Student: Which surface of the target does this binder cover? The target is a winged helix-turn-helix domain-containing protein from Thermodesulfobacteriota, and the binder is a nanobody. These are the starting sequences, with residues numbered sequentially along each chain.
Target: MDSKSDRQMNVGLERNTALKALRSARKTSIALATETVKRQRREIQAILGVLEKSSATVPEVSAATGIPSALVLWYVAALKKYGKVAEAEKEEGYFRYRSIALAKESVAEGETT
Starting binder: QVQLQESGGGLVQAGGSLRLSCAASGTTSLLGPRGWYRQAPGKERELVAGILLYGIAFYADSVKSRFTISRDNAKNTVYLQMNSLKPEDTAVYYCAAYSYVGTPRMYWGQGTQVTVSS

Folding the sequences together gives this model.
Amino acid sequence: MDSKSDRQMNVGLERNTALKALRSARKTSIALATETVKRQRREIQAILGVLEKSSATVPEVSAATGIPSALVLWYVAALKKYGKVAEAEKEEGYFRYRSIALAKESVAEGETT
Amino acid sequence: QVQLQESGGGLVQAGGSLRLSCAASGTTSLLGPRGWYRQAPGKERELVAGILLYGIAFYADSVKSRFTISRDNAKNTVYLQMNSLKPEDTAVYYCAAYSYVGTPRMYWGQGTQVTVSS
Repeated sequence: MDSKSDRQMNVGLERNTALKALRSARKTSIALATETVKRQRREIQAILGVLEKSSATVPEVSAATGIPSALVLWYVAALKKYGKVAEAEKEEGYFRYRSIALAKESVAEGETT
Repeated sequence: QVQLQESGGGLVQAGGSLRLSCAASGTTSLLGPRGWYRQAPGKERELVAGILLYGIAFYADSVKSRFTISRDNAKNTVYLQMNSLKPEDTAVYYCAAYSYVGTPRMYWGQGTQVTVSS
């Protein structure tokens, strides 16, 4: 180690590097969350696009969208909770699902709560 | 590489309770879908419960009000509290996580057996 000027400069560089690393880690975390939401939105739209054309089972939706069937099942359960899809006929362990066209569900029916 | 480890399964009498845990390791972030699935012999794997990052949960109709999914983000762990267990709940229970990091894919635990005797 050569001089105090070098050490003082290195301490300053280490502090600046640490601050940049913290900002970079925060930016990376935000970017990952943003990308996750965008991908989930695309997958939800793909599933709804299939169901708006006709009723379908989870395997049929998976085949049409390329989304793994377990993930389709997860999304359909979430969409059912939020009133976007409904279970229709069940045959041999598979519900057929359909899109719900509820034009006023969030405004008229839930407004007063 | 993400690894999921279930624990808490076992044999229990009807009306009893179990708590399943799913600890995740090998990743810095699991922001995608998390949930519990189950598969009984001769049946299709079905969703039991799903949970979003901020704790919003949803359930299969067959377990609604009896099961509660929750998560502890600090421990990177998801739980399934199973109350008022019925023989029909007998199955292998799998936790799952979908990750968008790298190649998007579904990760599965090895499964834990839950057996509910009448």

Tutor: Mostly helices. A greasy patch, built from the target's A70, L71, L73, W74, A77 and A78, lies beside a polar, charged strip that includes R39, Q40, E43, K80 and K81. The binder's P33 (CDR1) and L52 and F58 (CDR2) cover W74, while Y100 (CDR3) reaches the strip. The framework residue D61 forms a salt bridge with the target's K80. All structures and outcomes here are computed, not measured: each sequence change is judged by how a structure prediction model rates the interface.

Student: The first design has one replacement, Y100->L in CDR3. Y100 packs against the target's T36, R39, Q40 and E43, hydrogen-bonds to E43 and Y75, and makes a backbone hydrogen bond to R39. What does leucine do?

Tutor: The modelled interface deteriorates, so the template stays as it is. L100 touches only E35 and R39. Leucine's side chain can't hydrogen-bond, which probably explains part of the loss.

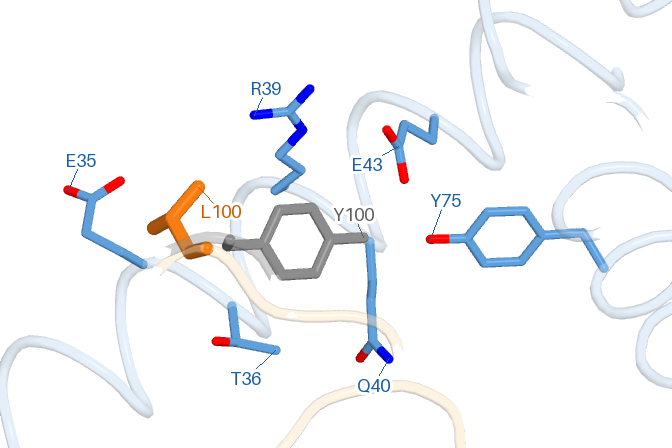
Y100->L, with the old side chain in gray, the new one in orange and the target's E35, T36, R39, Q40, E43 and Y75 in blue. Throughout, dashed lines are the polar contacts of just the one model drawn; some don't hold up in repeat predictions, and the text doesn't count them.

Student: Next come three replacements on that same template: P33->V in CDR1, L52->F in CDR2 and Y98->F in CDR3. P33 packs against the target's L71 and W74, L52 against W74, and Y98 against L71.

Tutor: This design is a far poorer predicted binder, and the template is kept. The model finds no placement it trusts, so there are no new contacts to interpret, and the three changes can't be told apart.

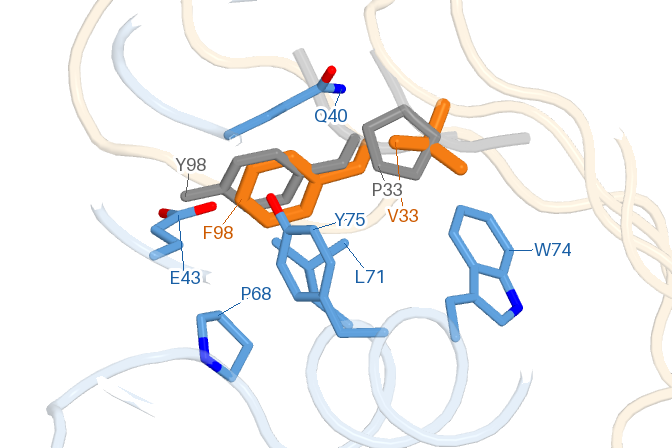
P33->V and Y98->F, near the target's Q40, E43, P68, L71, W74 and Y75.

Student: Another design combines P33->V and G35->A in CDR1 with Y100->K in CDR3. G35 only grazes W74; P33 and Y100 have the contacts already described.

Tutor: Again the modelled interface deteriorates badly, and the template stands. No reliable pose emerges. Lysine would bring a positive charge close to the target's R39, which may hurt, but the blame can't be assigned among the three.

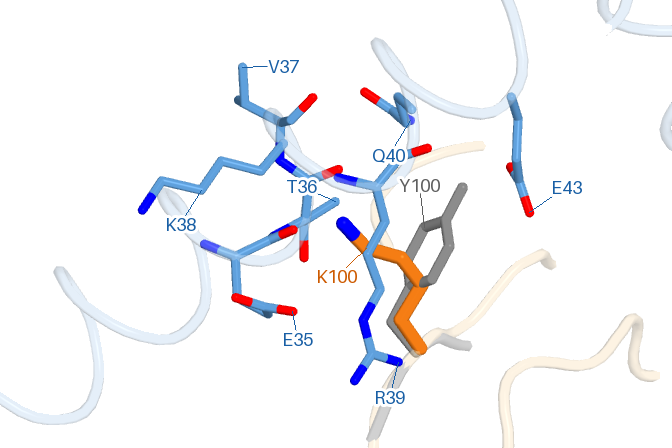
Y100->K laid onto the template's pose, with the target's E35, T36, V37, K38, R39, Q40 and E43.

Student: What about I51->F and F58->T in CDR2, together with Y100->T? I51 hardly meets W74, whereas F58 packs against W74, A77, A78 and K81.

Tutor: A far poorer predicted binder; the template is unchanged. F51 adds little, T58 just brushes A77, and T100 keeps only R39. Threonine is much smaller than either aromatic residue it replaces, so lost contact area is a likely cause, though the shares are unknown.

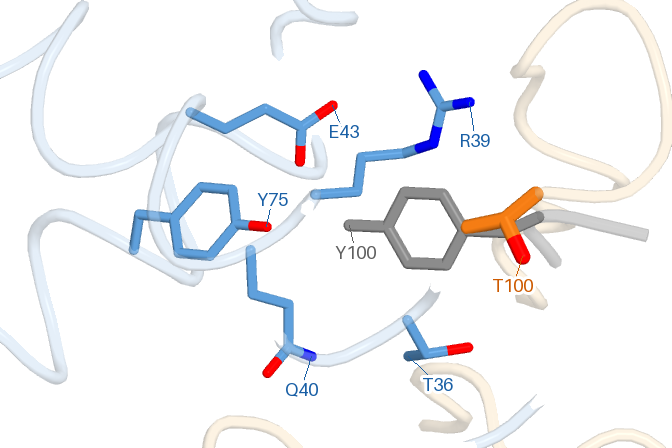
Y100->T, with the target's T36, R39, Q40, E43 and Y75.

Student: Then Y100->G, alone. Does the loop need a side chain there at all?

Tutor: It seems to, because the modelled interface deteriorates, and the template remains. Glycine has no side chain to offer, and only faint touches on E35, T36 and R39 are left. Neighbours compensate in part: Y98 reaches E43, and G102 makes a backbone hydrogen bond to R39. But D61 loses its salt bridge with K80.

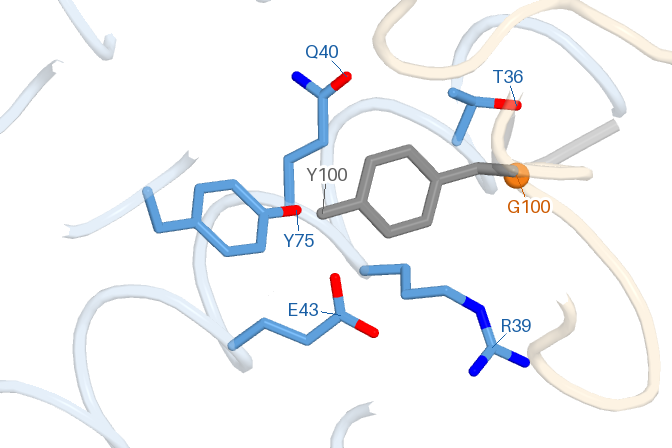
Y100->G, with the target's T36, R39, Q40, E43 and Y75.

Student: The following design carries A57->R and F58->A in CDR2, plus Y100->H. A57 makes a backbone hydrogen bond to the target's K81.

Tutor: It is a much poorer predicted binder, so nothing carries forward. R57 keeps the backbone bond, and H100 still hydrogen-bonds to E43 but loses Y75. A58 holds only A77; its small side chain may leave W74 too exposed, though the replacements aren't separated.

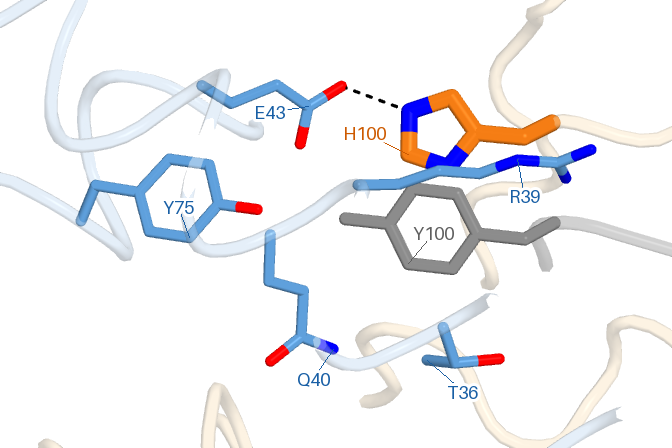
Y100->H, with the target's T36, R39, Q40, E43 and Y75.

Student: Now Y100->L returns, joined by I56->M in CDR2 and P104->Y in CDR3. I56 lightly touches K81 and Y82, and P104 lightly touches R39.

Tutor: This time the modelled interface improves, and all three replacements enter the template. The pose shifts. Y104 packs against R39, E43, I67, P68 and L71 and hydrogen-bonds to E43, while M56 packs against Y82. Y104 may make up for what Y100 gave, since tyrosine offers both a ring and a hydroxyl, but the trio arrives together.

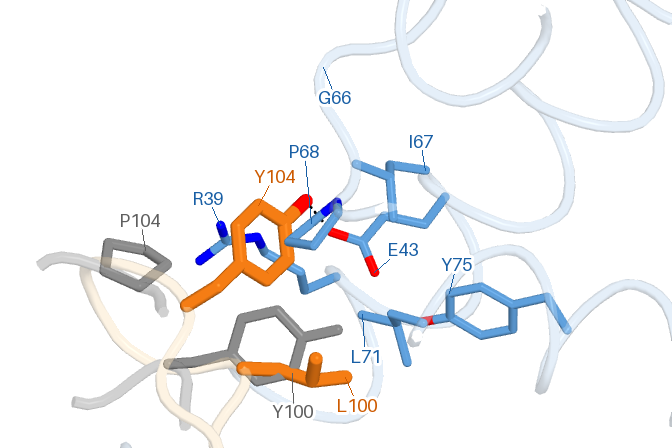
Y100->L and P104->Y, with the target's R39, E43, G66, I67, P68, L71 and Y75.

Student: On this new template, M106->A is tried by itself. M106, in CDR3, packs against W74.

Tutor: The prediction is essentially unchanged, and the template keeps its methionine. A106 has no steady contact with the target, while G55 gains a backbone hydrogen bond to Y82. The methionine's contact appears to be dispensable.

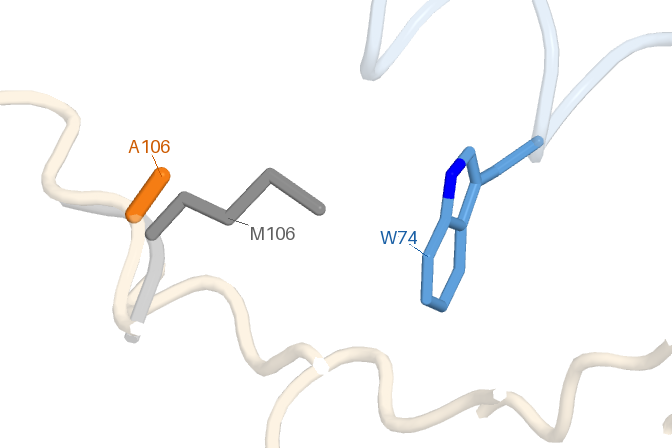
M106->A, beside the target's W74.

Student: Next are L31->R in CDR1, L52->Y in CDR2 and L100->F in CDR3. L31 packs against the target's A33, L52 against Y75 and A78, and L100 against T36, R39 and Q40, with a backbone hydrogen bond to R39.

Tutor: A far poorer predicted binder, and the template holds. The model settles on no dependable pose, so the contacts don't say which replacement does the harm.

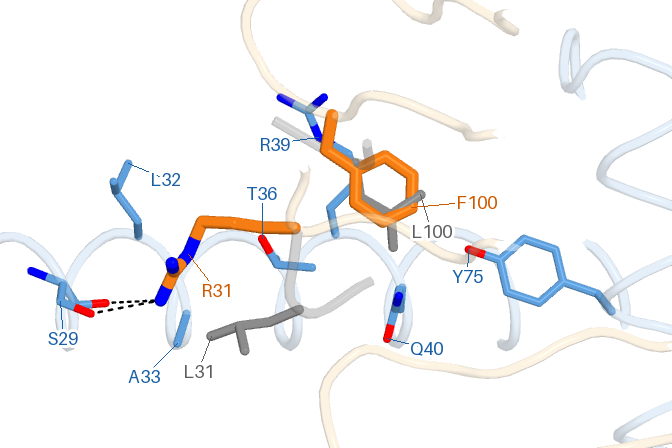
L31->R and L100->F, with the target's S29, L32, A33, T36, R39, Q40 and Y75.

Student: A57->T comes alone. In this template, A57 makes backbone hydrogen bonds to K81 and Y82.

Tutor: The result is a better predicted binder, and T57 joins the template. Both backbone bonds survive, and the side chain adds a hydrogen bond to K81. Threonine's polar hydroxyl, which alanine lacks, is the likely reason.

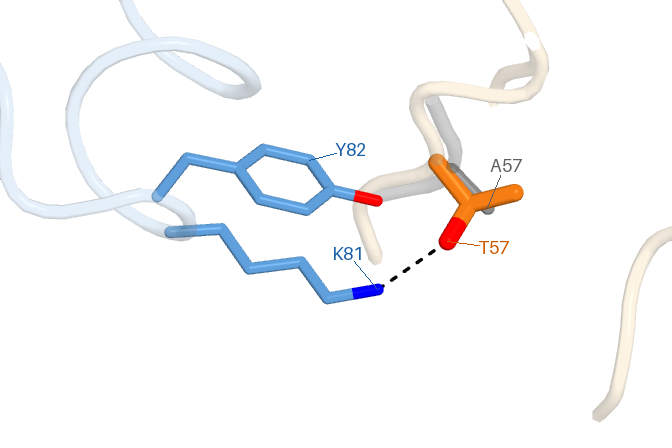
A57->T, with the target's K81 and Y82.

Student: Then G35->H in CDR1, G55->F in CDR2 and Y104->F in CDR3. The glycines barely meet W74 and Y82 respectively; Y104 has its packing and its bond to E43.

Tutor: The modelled interface deteriorates sharply, and the template is retained. No pose is trustworthy. Phenylalanine lacks the hydroxyl needed for the E43 bond, but two glycines also gain bulky side chains, so the cause stays open.

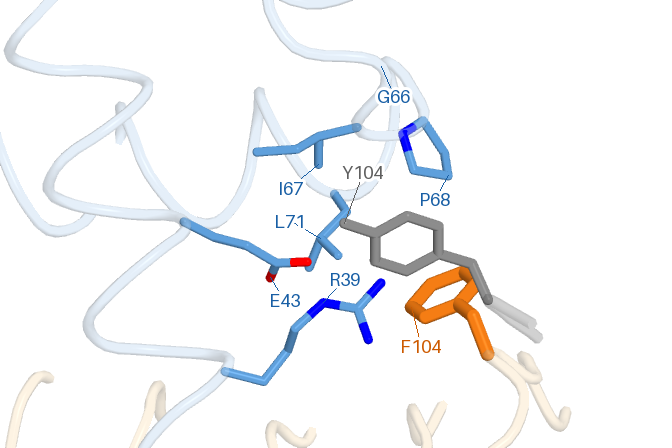
Y104->F laid onto the template's pose, with the target's R39, E43, G66, I67, P68 and L71.

Student: What follows from L53->Q and Y54->L in CDR2 with Y98->I in CDR3? L53 packs against T36, V37 and Q40 and makes a backbone hydrogen bond to Q40. Y54 packs against V37 and hydrogen-bonds to R41, and Y98 packs against A70 and L71.

Tutor: The design is a better predicted binder, and all three are carried forward. Q53 keeps every contact of L53, L54 keeps V37 but gives up R41, and I98 moves onto W74. Greasy isoleucine against that aromatic ring is a plausible gain, but nothing isolates it.

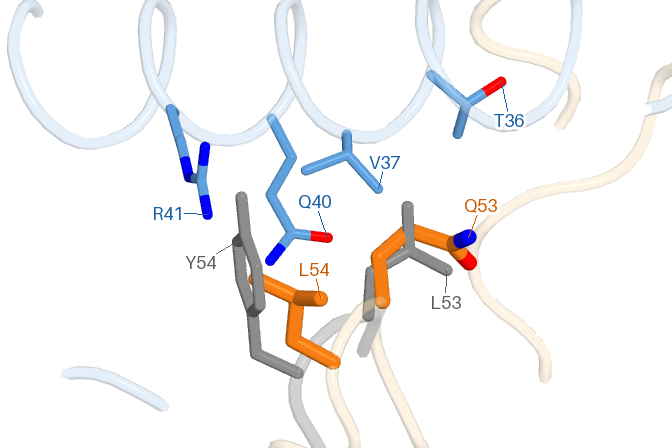
L53->Q and Y54->L, with the target's T36, V37, Q40 and R41.

Student: One design puts leucine back with Q53->L and adds S29->V and R34->M in CDR1. S29 packs against the target's own S29, and R34 scarcely reaches W74.

Tutor: It comes out level with the template, which stays. L53 makes the same contacts as Q53, including the backbone bond, which may be why little changes. V29 just touches L32, and M34 meets W74 as weakly as before.

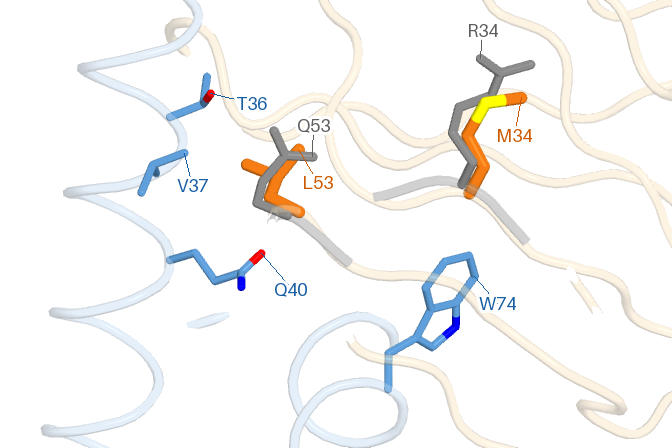
R34->M and Q53->L, with the target's T36, V37, Q40 and W74.

Student: Now T57->V in CDR2, with Y104->R and M106->S in CDR3. T57 has its three hydrogen bonds to K81 and Y82; Y104 now bonds to both R39 and E43; M106 hardly touches A70 and W74.

Tutor: The modelled interface deteriorates greatly, and the template survives. The pose shifts, and V57 loses steady contact with the target. R104 forms a salt bridge with E43 but sits near the like-charged R39 and no longer packs against I67. That repulsion may contribute, though three changes are mixed.

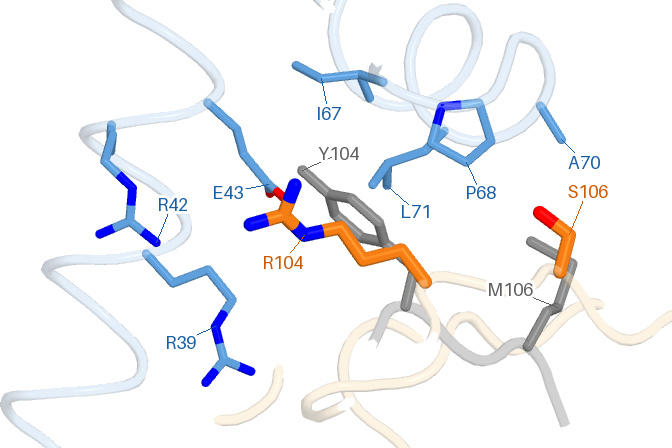
Y104->R and M106->S, with the target's R39, R42, E43, I67, P68, A70 and L71.

Student: And P33->W in CDR1, F58->Y in CDR2 and A96->V in CDR3? P33 packs against W74, F58 against W74, A77 and A78, and A96 only skims W74.

Tutor: A far poorer predicted binder; the template is kept. No confident placement results. All three additions are larger, so crowding around W74 is possible, but the contacts can't confirm it.

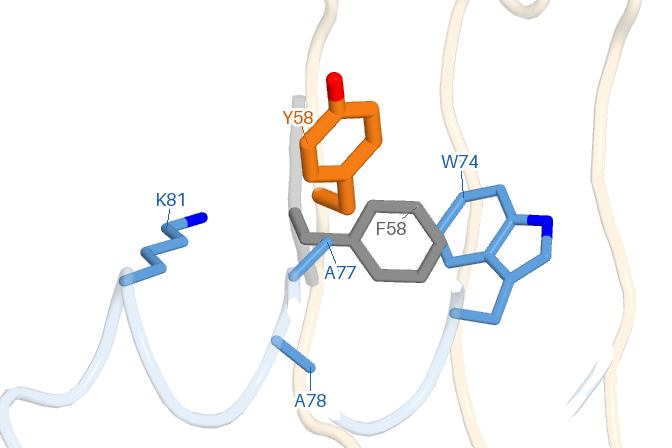
F58->Y, with the target's W74, A77, A78 and K81.

Student: L54->I is tried alone. L54 packs against V37.

Tutor: No real change, so L54 stays. I54 trades V37 for Q40, with packing and a backbone hydrogen bond, and L31 regains L32, A33 and T36. Two similar greasy side chains seem to serve about equally here.

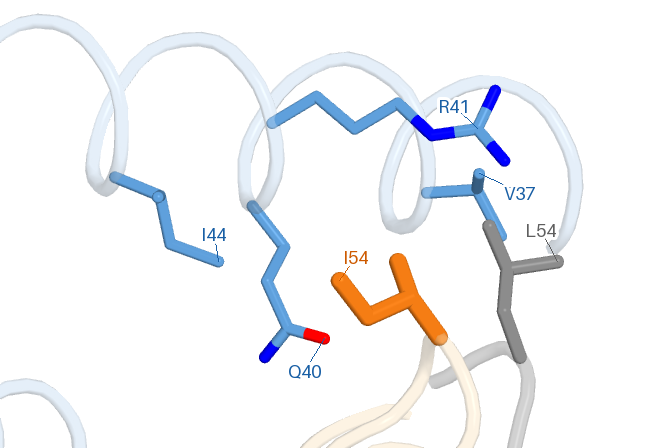
L54->I, with the target's V37, Q40, R41 and I44.

Student: Which design is best overall?

Tutor: The current template, with L53->Q, Y54->L, I56->M, A57->T, Y98->I, Y100->L and P104->Y. It is a far better predicted binder than the start, though whether it binds in reality is unknown.
Final binder: QVQLQESGGGLVQAGGSLRLSCAASGTTSLLGPRGWYRQAPGKERELVAGILQLGMTFYADSVKSRFTISRDNAKNTVYLQMNSLKPEDTAVYYCAAISLVGTYRMYWGQGTQVTVSS

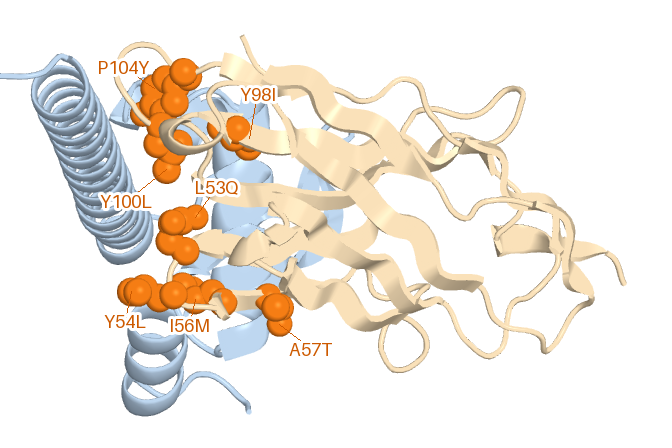
The whole final complex, with the target pale blue, the binder pale orange and the side chains that differ from the start as orange spheres.

Student: So what does this target want from a binder?

Tutor: The predictions favor a greasy cover over W74, with P33, F58 and I98 in place. Every design that changes P33 or F58 fares far worse, but always alongside other replacements. At position 57, they favor a small side chain that can hydrogen-bond to K81; threonine's benefit is seen in isolation. At 104, tyrosine suits the mixed site of R39, E43, I67, P68 and L71, and the designs with phenylalanine or arginine there do much worse, again in company. Position 100 depends on context: losing tyrosine hurts when Y104 is absent, yet leucine is accepted in the design that brings in Y104 and M56. D61 is worth keeping for its salt bridge with K80, although it is never tested directly. Positions 53, 54 and 106 look more tolerant of greasy or modest changes. What to avoid, with less certainty, is extra positive charge near R39 and added bulk at G35, G55 or around W74.